Biochemist: The target is a DUF11 domain-containing protein from Gammaproteobacteria.

Target sequence: MIKKLTLALSLALMSTFVSAEVTLTNSMFEVVTITAADGSTTDQWQKPDKLVPGERVGYQVEVNNQGTEPAADIVIANPIPEHTEYVQDSAKGLGTQIEFSVDNGKTFALPAQLFVEQNGERVQAQAADYTQVRWKLNQPLAAGTSLTVQYIVKIK

Starting minibinder: MIVIDFFPIDADMLNELLDKDIEEDEFEVEDDDGDVVIKDVKLEKDDDGPLSIKYTLELKGDSPVKLEYKKR

Every structure and binding outcome here is predicted, not measured.

Does Lys45Phe/Lys60Glu strengthen the binder's hold?

Structural biologist: Both sit in loops: Lys45 has no stable partner, and Lys60 grazes target Val18 and Ser19. Predicted binding stays roughly where it was, so the starting design remains the parent. Phe45 meets target Lys47 and Pro48, but the binder's helix loses some contacts, perhaps cancelling the benefit.

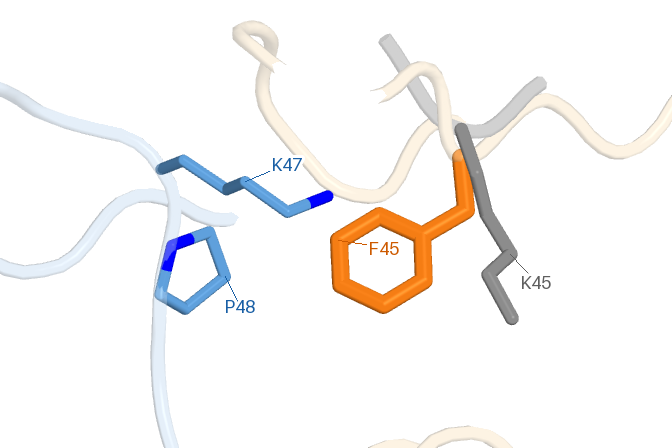
Lys45Phe, old side chain gray and new orange, with target Lys47 and Pro48 in blue. These views use one predicted model apiece and draw its polar contacts as dashes; a bond that most other predictions lack is treated as absent in the text.

Biochemist: Would swapping the parent for Met1Ile/Ser52Thr/Tyr55Leu/Leu59Ser improve our hit?

Structural biologist: The original residues rest against target Asp73 and Val75, Ser27, Leu24, and Val22, respectively. It's a predicted setback. Their hydrogen bonds survive, but of their packing only the Asp73 contact remains, suggesting that strand pairing needs side-chain support.

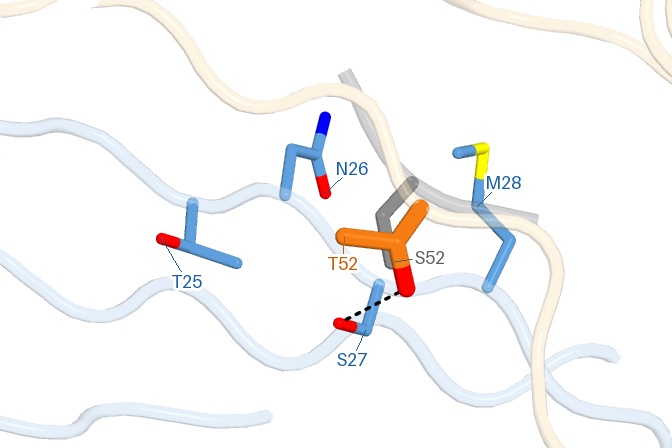
Ser52Thr beside target Thr25 through Met28.

Biochemist: How would you characterise Phe6Ile/Phe7Ile?

Structural biologist: Phe6, in the first strand, contacts target Leu24, Asn26, Val61, Ile76 and Asn78; Phe7 skims target Pro79. Modelled binding improves, making this the parent. Ile6 keeps target Leu24, Asn26 and Val61, Ile7 settles against Pro79, and binder Pro8 reaches target Tyr59. Smaller, branched hydrophobics may fit better, though neither mutation is tested alone.

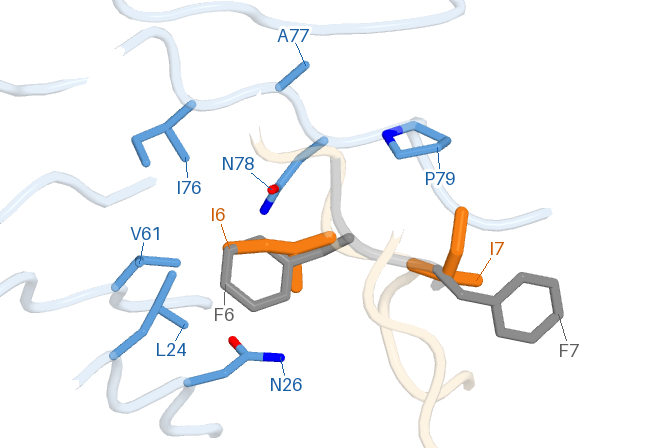
Phe6Ile/Phe7Ile with target Leu24, Asn26, Val61 and Pro79.

Biochemist: Is Asp5Lys/Asn15Gln/Leu18Asn/Asp46Tyr expected to keep, gain or lose binding?

Structural biologist: The aspartates make only glancing contacts. In the helix, Asn15 lies against target Lys50 and Leu51, hydrogen-bonding to the latter's backbone, while Leu18 meets target Pro48. It's expected to lose binding. Gln15 and Asn18 both disengage, probably loosening the helix's hold.

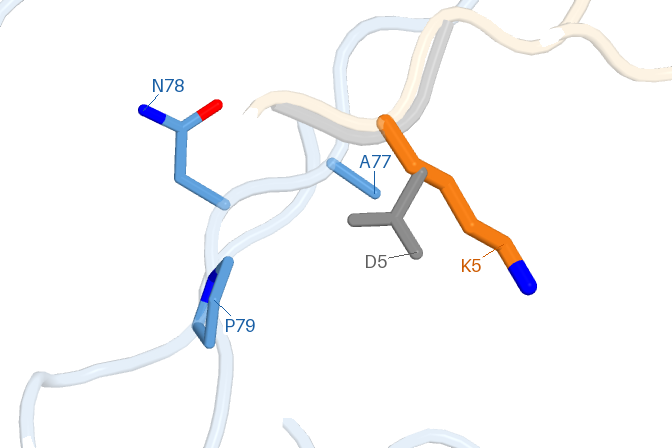
Asp5Lys near target Ala77, Asn78 and Pro79.

Biochemist: Does Ile53Thr/Lys60Glu tighten the grip?

Structural biologist: Ile53, in the fourth strand, pairs backbones with target Asn26; Lys60 brushes target Ser19. No, predicted binding weakens. The pairing persists, but binder Ile6 and Leu57 lose target Leu24 and Val22, respectively. Isoleucine may support the surrounding hydrophobic packing better than polar threonine.

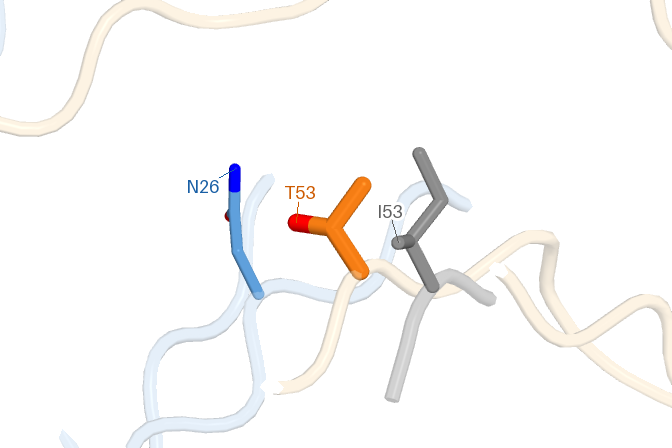
Ile53Thr beside target Asn26.

Biochemist: Would Asp32Glu/Glu58Ala improve on the parent?

Structural biologist: Loop residue Asp32 is off the interface, while Glu58 hydrogen-bonds to target Ser19. No, it's a computed setback. Alanine cannot make that side-chain bond, and binder Ile4 and Thr56 lose packing too, so the cause is uncertain.

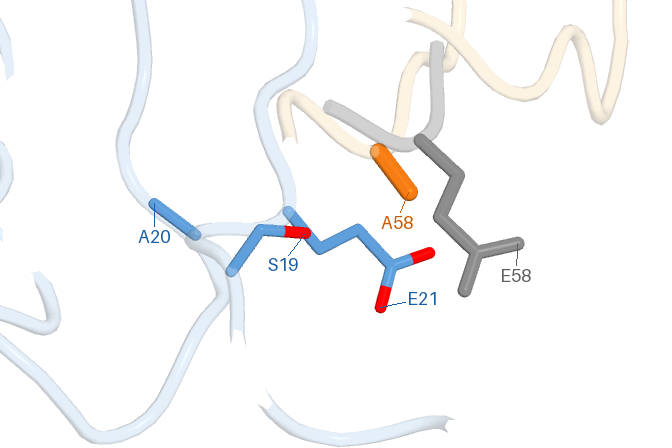
Glu58Ala with target Ser19, Ala20 and Glu21.

Biochemist: Characterise the outcome of Lys39Asn/Pro50Met/Ser52Tyr/Leu67Val.

Structural biologist: Lys39 forms a salt bridge with target Glu21, Pro50 touches target Ser27 and Phe29, Ser52 hydrogen-bonds to that serine, and Leu67 meets target Leu24. Predicted binding is severely impaired. Met50 and Tyr52 find new packing, apparently too little to replace the lost salt bridge, hydrogen bond and leucine contact.

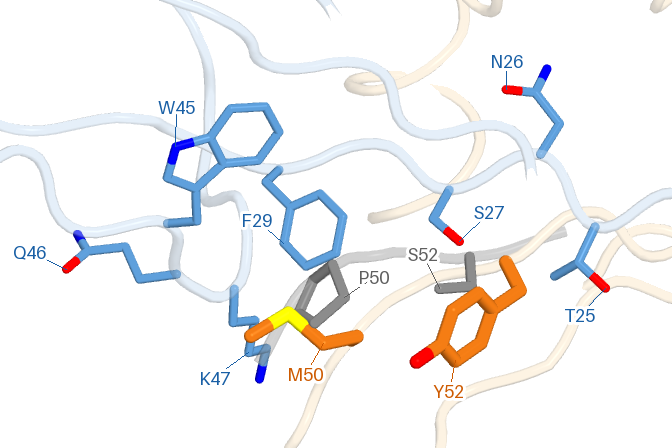
Pro50Met/Ser52Tyr with target Thr25, Ser27, Phe29 and Lys47.

Biochemist: Should Ile2Asn/Ile4Trp/Asn15Trp/Pro50Phe keep, gain or lose binding?

Structural biologist: Ile2 and Ile4 pair with the target backbone at Asp73, Val75 and Ala77, and Ile4 nestles against target Leu24 and Ile76. Asn15 holds target Leu51, and Pro50 meets target Phe29. A large loss is expected. The binder cannot be placed reliably, so new contacts are unknown; crowding by Trp4 is only a guess.

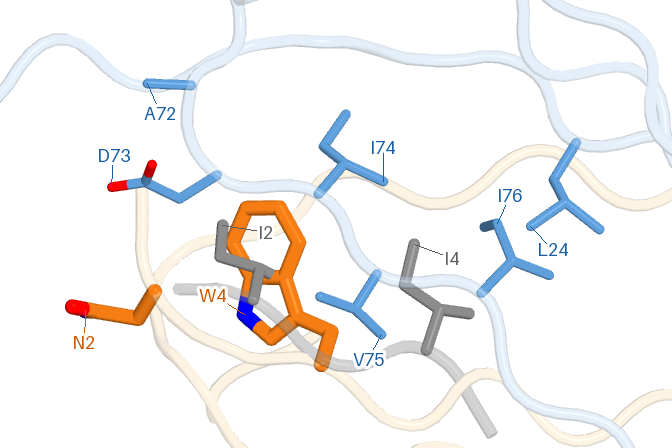
Ile4Trp/Ile2Asn, laid onto the parent's pose, with target Leu24, Asp73, Val75 and Ile76.

Biochemist: Does Ile2Met/Lys54Met strengthen the hold?

Structural biologist: Ile2 binds through its backbone, and Lys54 only grazes target Leu24 and Thr25. No, modelled binding is about level, and the parent stays. Both methionines reproduce those contacts, plausibly because neither position depends much on its side chain.

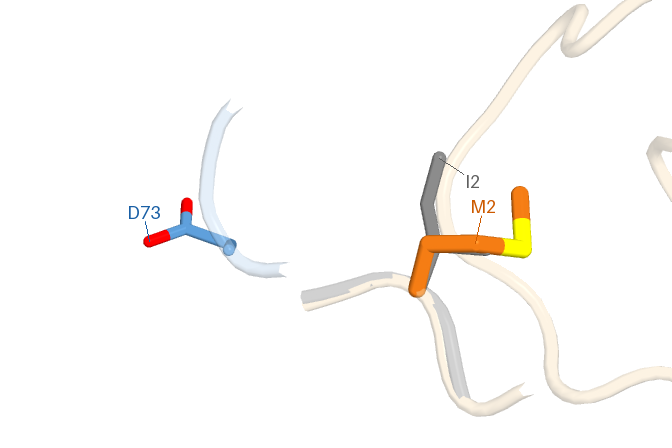
Ile2Met beside target Asp73.

Biochemist: Would switching to Ile7Tyr/Ala11Leu improve our hit?

Structural biologist: Ile7 leans on target Pro79, and helical Ala11 on target Ile155. No, the prediction is a setback. Both contacts persist, Tyr7 adds a hydrogen bond with target Asn26, and Leu11 reaches target Leu51. Binder Ile4 loses target Ile76, but that also happens in the previous variant, so the contacts don't explain this.

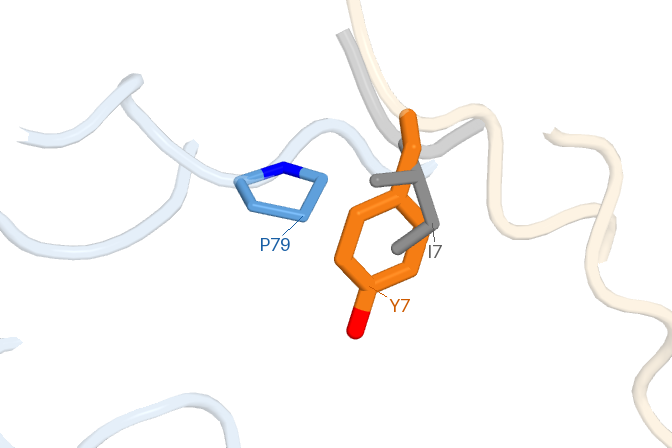
Ile7Tyr beside target Pro79.

Biochemist: What is the outcome of Asp5Glu/Asp46Pro/Glu58Ala/Lys60Glu?

Structural biologist: Asp5 skims target Ala77 through Pro79, and Asp46 target Lys47. Glu58 hydrogen-bonds to target Ser19, which Lys60 brushes. Predicted binding improves, and this becomes the parent. Glu5 now lies against target Ala77 and Pro79, while the other three make only faint contact. Glutamate's extra reach may help, though no variant isolates it, and the Ser19 bond appears dispensable.

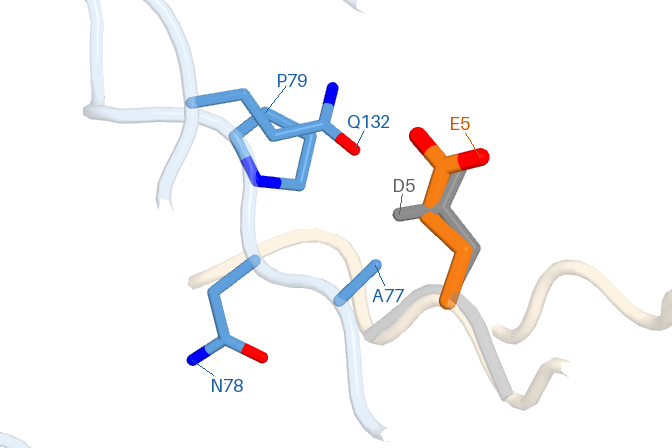
Asp5Glu with target Ala77, Asn78, Pro79 and Gln132.

Biochemist: Is Glu5Val/Ile6Lys/Leu18Lys/Tyr55Phe likely to keep, gain or lose binding?

Structural biologist: Glu5 has that new packing, Ile6 contacts target Leu24 and Val61, Leu18 target Pro48 and Asp49, and Tyr55 target Leu24. A heavy loss is predicted. Phe55 preserves its contacts, but Lys6 leaves the hydrophobic patch and the first strand sheds backbone bonds, probably because burying a charge is costly.

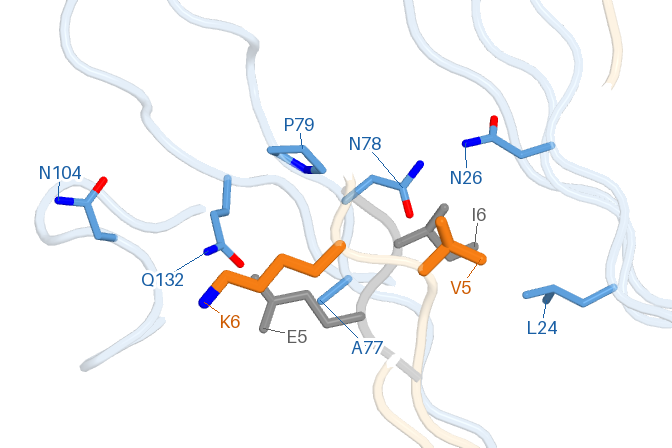
Ile6Lys/Glu5Val with target Leu24, Ala77, Pro79 and Gln132.

Biochemist: Does Lys45Phe/Thr56Lys strengthen binding?

Structural biologist: Lys45 has no lasting contact; Thr56, in the fourth strand, touches target Glu21 and Thr23. No, computed binding weakens. Lys56 loses target Thr23, and as Phe45 meets target Lys47 and Pro48, binder Asn15 loses its bond to target Leu51. Either change could contribute.

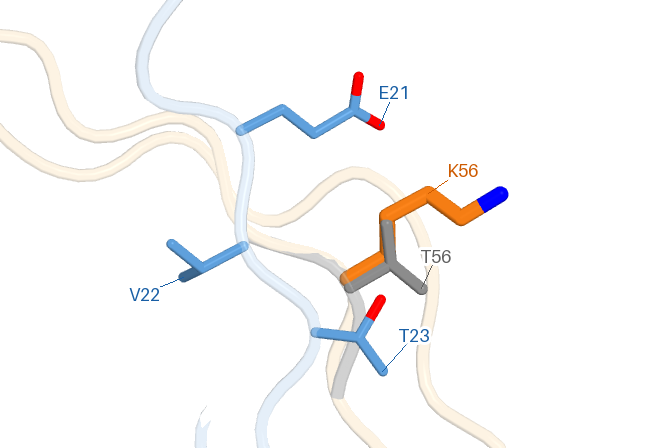
Thr56Lys with target Glu21, Val22 and Thr23.

Biochemist: Would Ile4Asn/Leu18Ile/Ser52Gln/Tyr55Leu make a better hit?

Structural biologist: Ile4 and Tyr55 share target Leu24, Leu18 meets target Pro48 and Asp49, and Ser52 bonds to target Ser27. No, it's a major predicted setback. Ile18, Gln52 and Leu55 retain those contacts, but Asn4 loses both packing and backbone pairing. That points to a need for a hydrophobic side chain there.

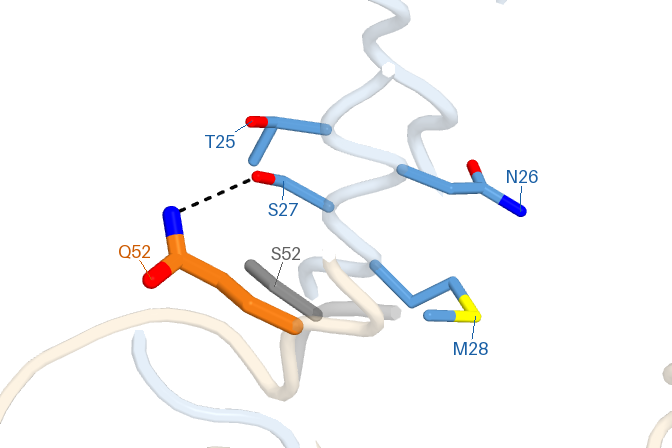
Ser52Gln beside target Thr25 through Met28.

Biochemist: Characterise the effect of Glu5Asn/Ile6Phe/Ala11Glu/Leu59Pro.

Structural biologist: Glu5 and Ile6 engage target Ala77, Ala11 touches target Ile155, and Leu59 pairs with target Ala20 while covering Val22. Modelled binding is badly impaired. The binder shifts, and positions 6 and 59 lose their backbone bonds. Proline, lacking an amide hydrogen, suits strands poorly and is one plausible cause.

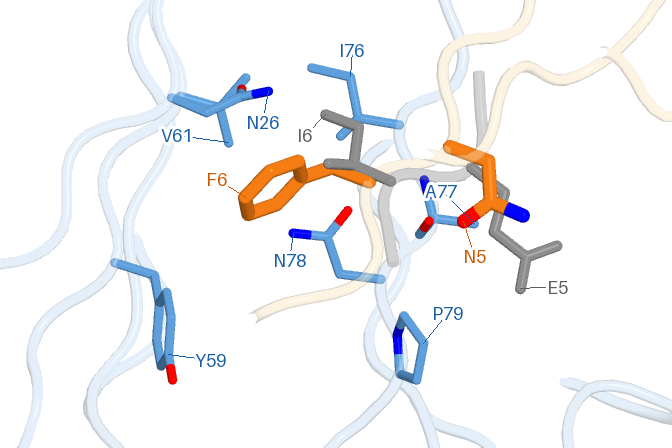
Ile6Phe/Glu5Asn with target Asn26, Ala77 and Asn78.

Biochemist: Do you expect Val41Ile/Thr56Lys to keep, gain or lose binding?

Structural biologist: Val41, in the third strand, has no target partner; Thr56 spans target Glu21 and Thr23. It's expected to lose binding. Ile41 stays uninvolved and Lys56 makes only slight contact. Both variants carrying Thr56Lys fare worse, suggesting that compact, strand-favoring threonine fits better.

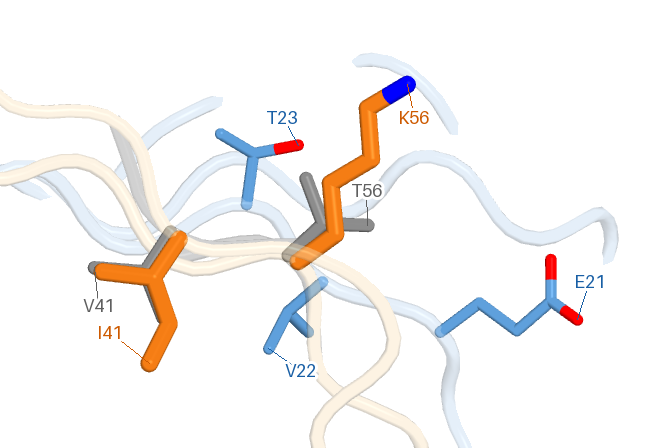
Thr56Lys/Val41Ile with target Glu21, Val22 and Thr23.

Biochemist: Does Lys45Phe/Glu68Lys firm up the hold?

Structural biologist: Neither Lys45 nor fifth-strand Glu68 contacts the target consistently. No, predicted binding gets weaker. Phe45 again finds target Lys47 and Pro48, while binder Ala11 and Asn15 lose packing. This seems to trade contacts rather than add them, though the charge reversal may also matter.

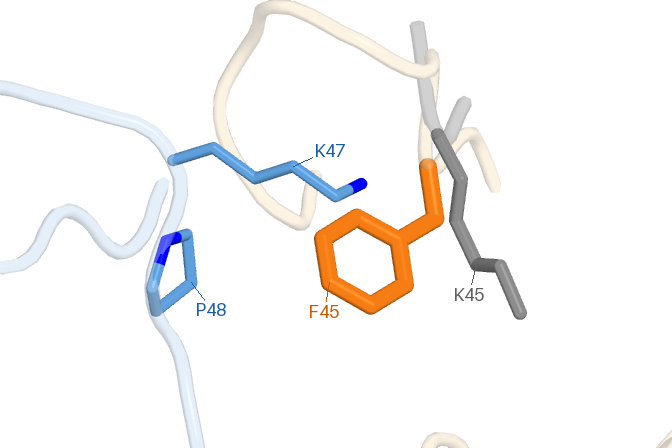
Lys45Phe beside target Lys47 and Pro48.

Biochemist: Would replacing the parent with Lys39Leu/Ile53Thr help?

Structural biologist: In this parent Lys39 lacks a stable partner, and Ile53 pairs with target Asn26. No, it's a modelled setback. Leu39 reaches target Glu21, but binder Ile6 and Tyr55 lose target Leu24. That echoes the earlier Ile53Thr variant, again implying a supporting role for isoleucine.

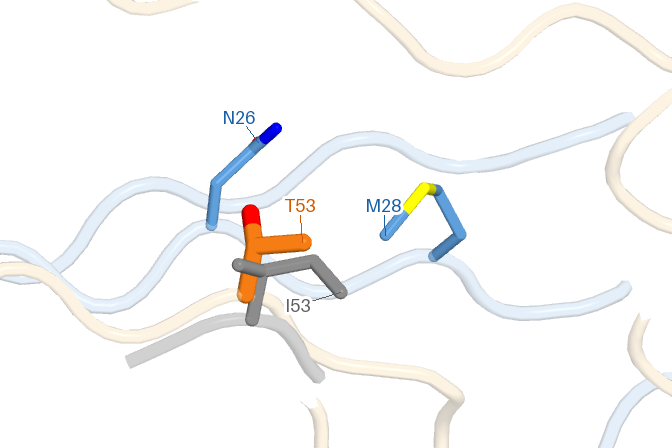
Ile53Thr with target Asn26 and Met28.

Biochemist: Should Glu5Tyr/Asp10Arg/Ala11Gly/Gly61Lys keep, gain or lose binding?

Structural biologist: Glu5 rests on target Ala77 and Pro79, Asp10 grazes target Tyr59 and Pro81, Ala11 meets target Ile155, and Gly61 is free. A large loss is predicted. Tyr5 adds a hydrogen bond to target Gln132, but Gly11 loses Ile155 and neither new charge finds a target partner. Glycine may also destabilise the helix.

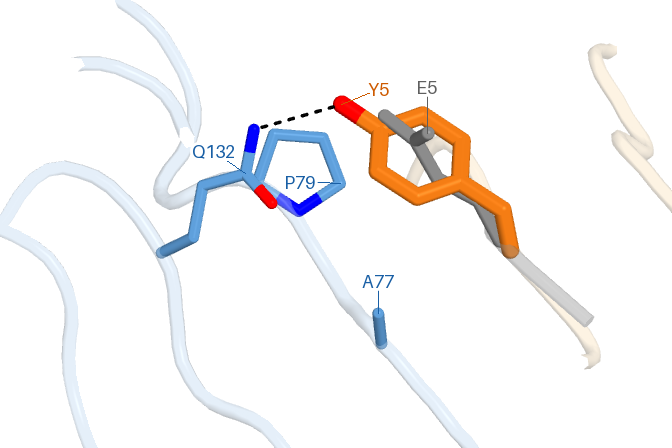
Glu5Tyr with target Ala77, Pro79 and Gln132.

Biochemist: Which design comes out best?

Structural biologist: The one combining Phe6Ile/Phe7Ile with Asp5Glu/Asp46Pro/Glu58Ala/Lys60Glu. It is predicted to bind far better than the starting design, with a confidently modelled interface.

Its sequence: MIVIEIIPIDADMLNELLDKDIEEDEFEVEDDDGDVVIKDVKLEKPDDGPLSIKYTLALEGDSPVKLEYKKR

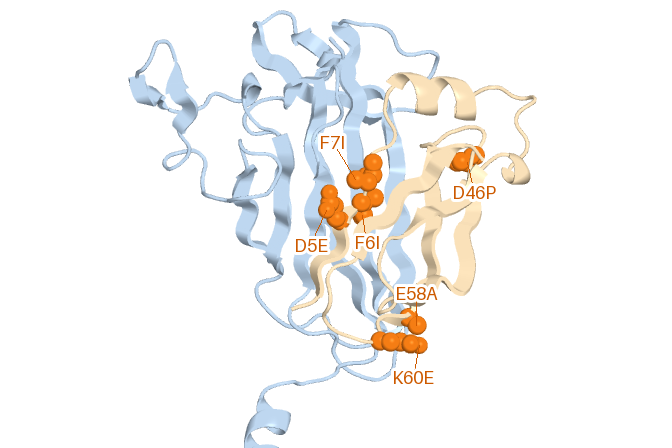
The whole complex, target pale blue and binder pale orange, with side chains changed from the start as orange spheres.

Biochemist: What does this target want from a binder?

Structural biologist: The predictions favor two binder strands pairing with the target backbone: positions 2, 4 and 6 along target Asp73 to Ala77, and the odd positions from 51 to 59 along target Met28 to Ala20. Binder Ile4, Ile6, Tyr55, Leu57 and Leu59 cover the hydrophobic surface around target Val22 and Leu24, apparently backed by binder Ile53.

Around that core, they favor Glu5 and Ile7 against target Pro79, small polar residues at binder positions 52 and 56, and a helix offering small Ala11, hydrogen-bonding Asn15, and hydrophobic Leu14 and Leu18.

They disfavor polar or very bulky residues at binder position 4, lysine at 6 or 56, threonine at 53, glycine at 11 and proline at 59. Because the mutations come in groups, each preference is an inference, but extra peripheral contacts repeatedly fail to make up for disturbed strand pairing or helix packing.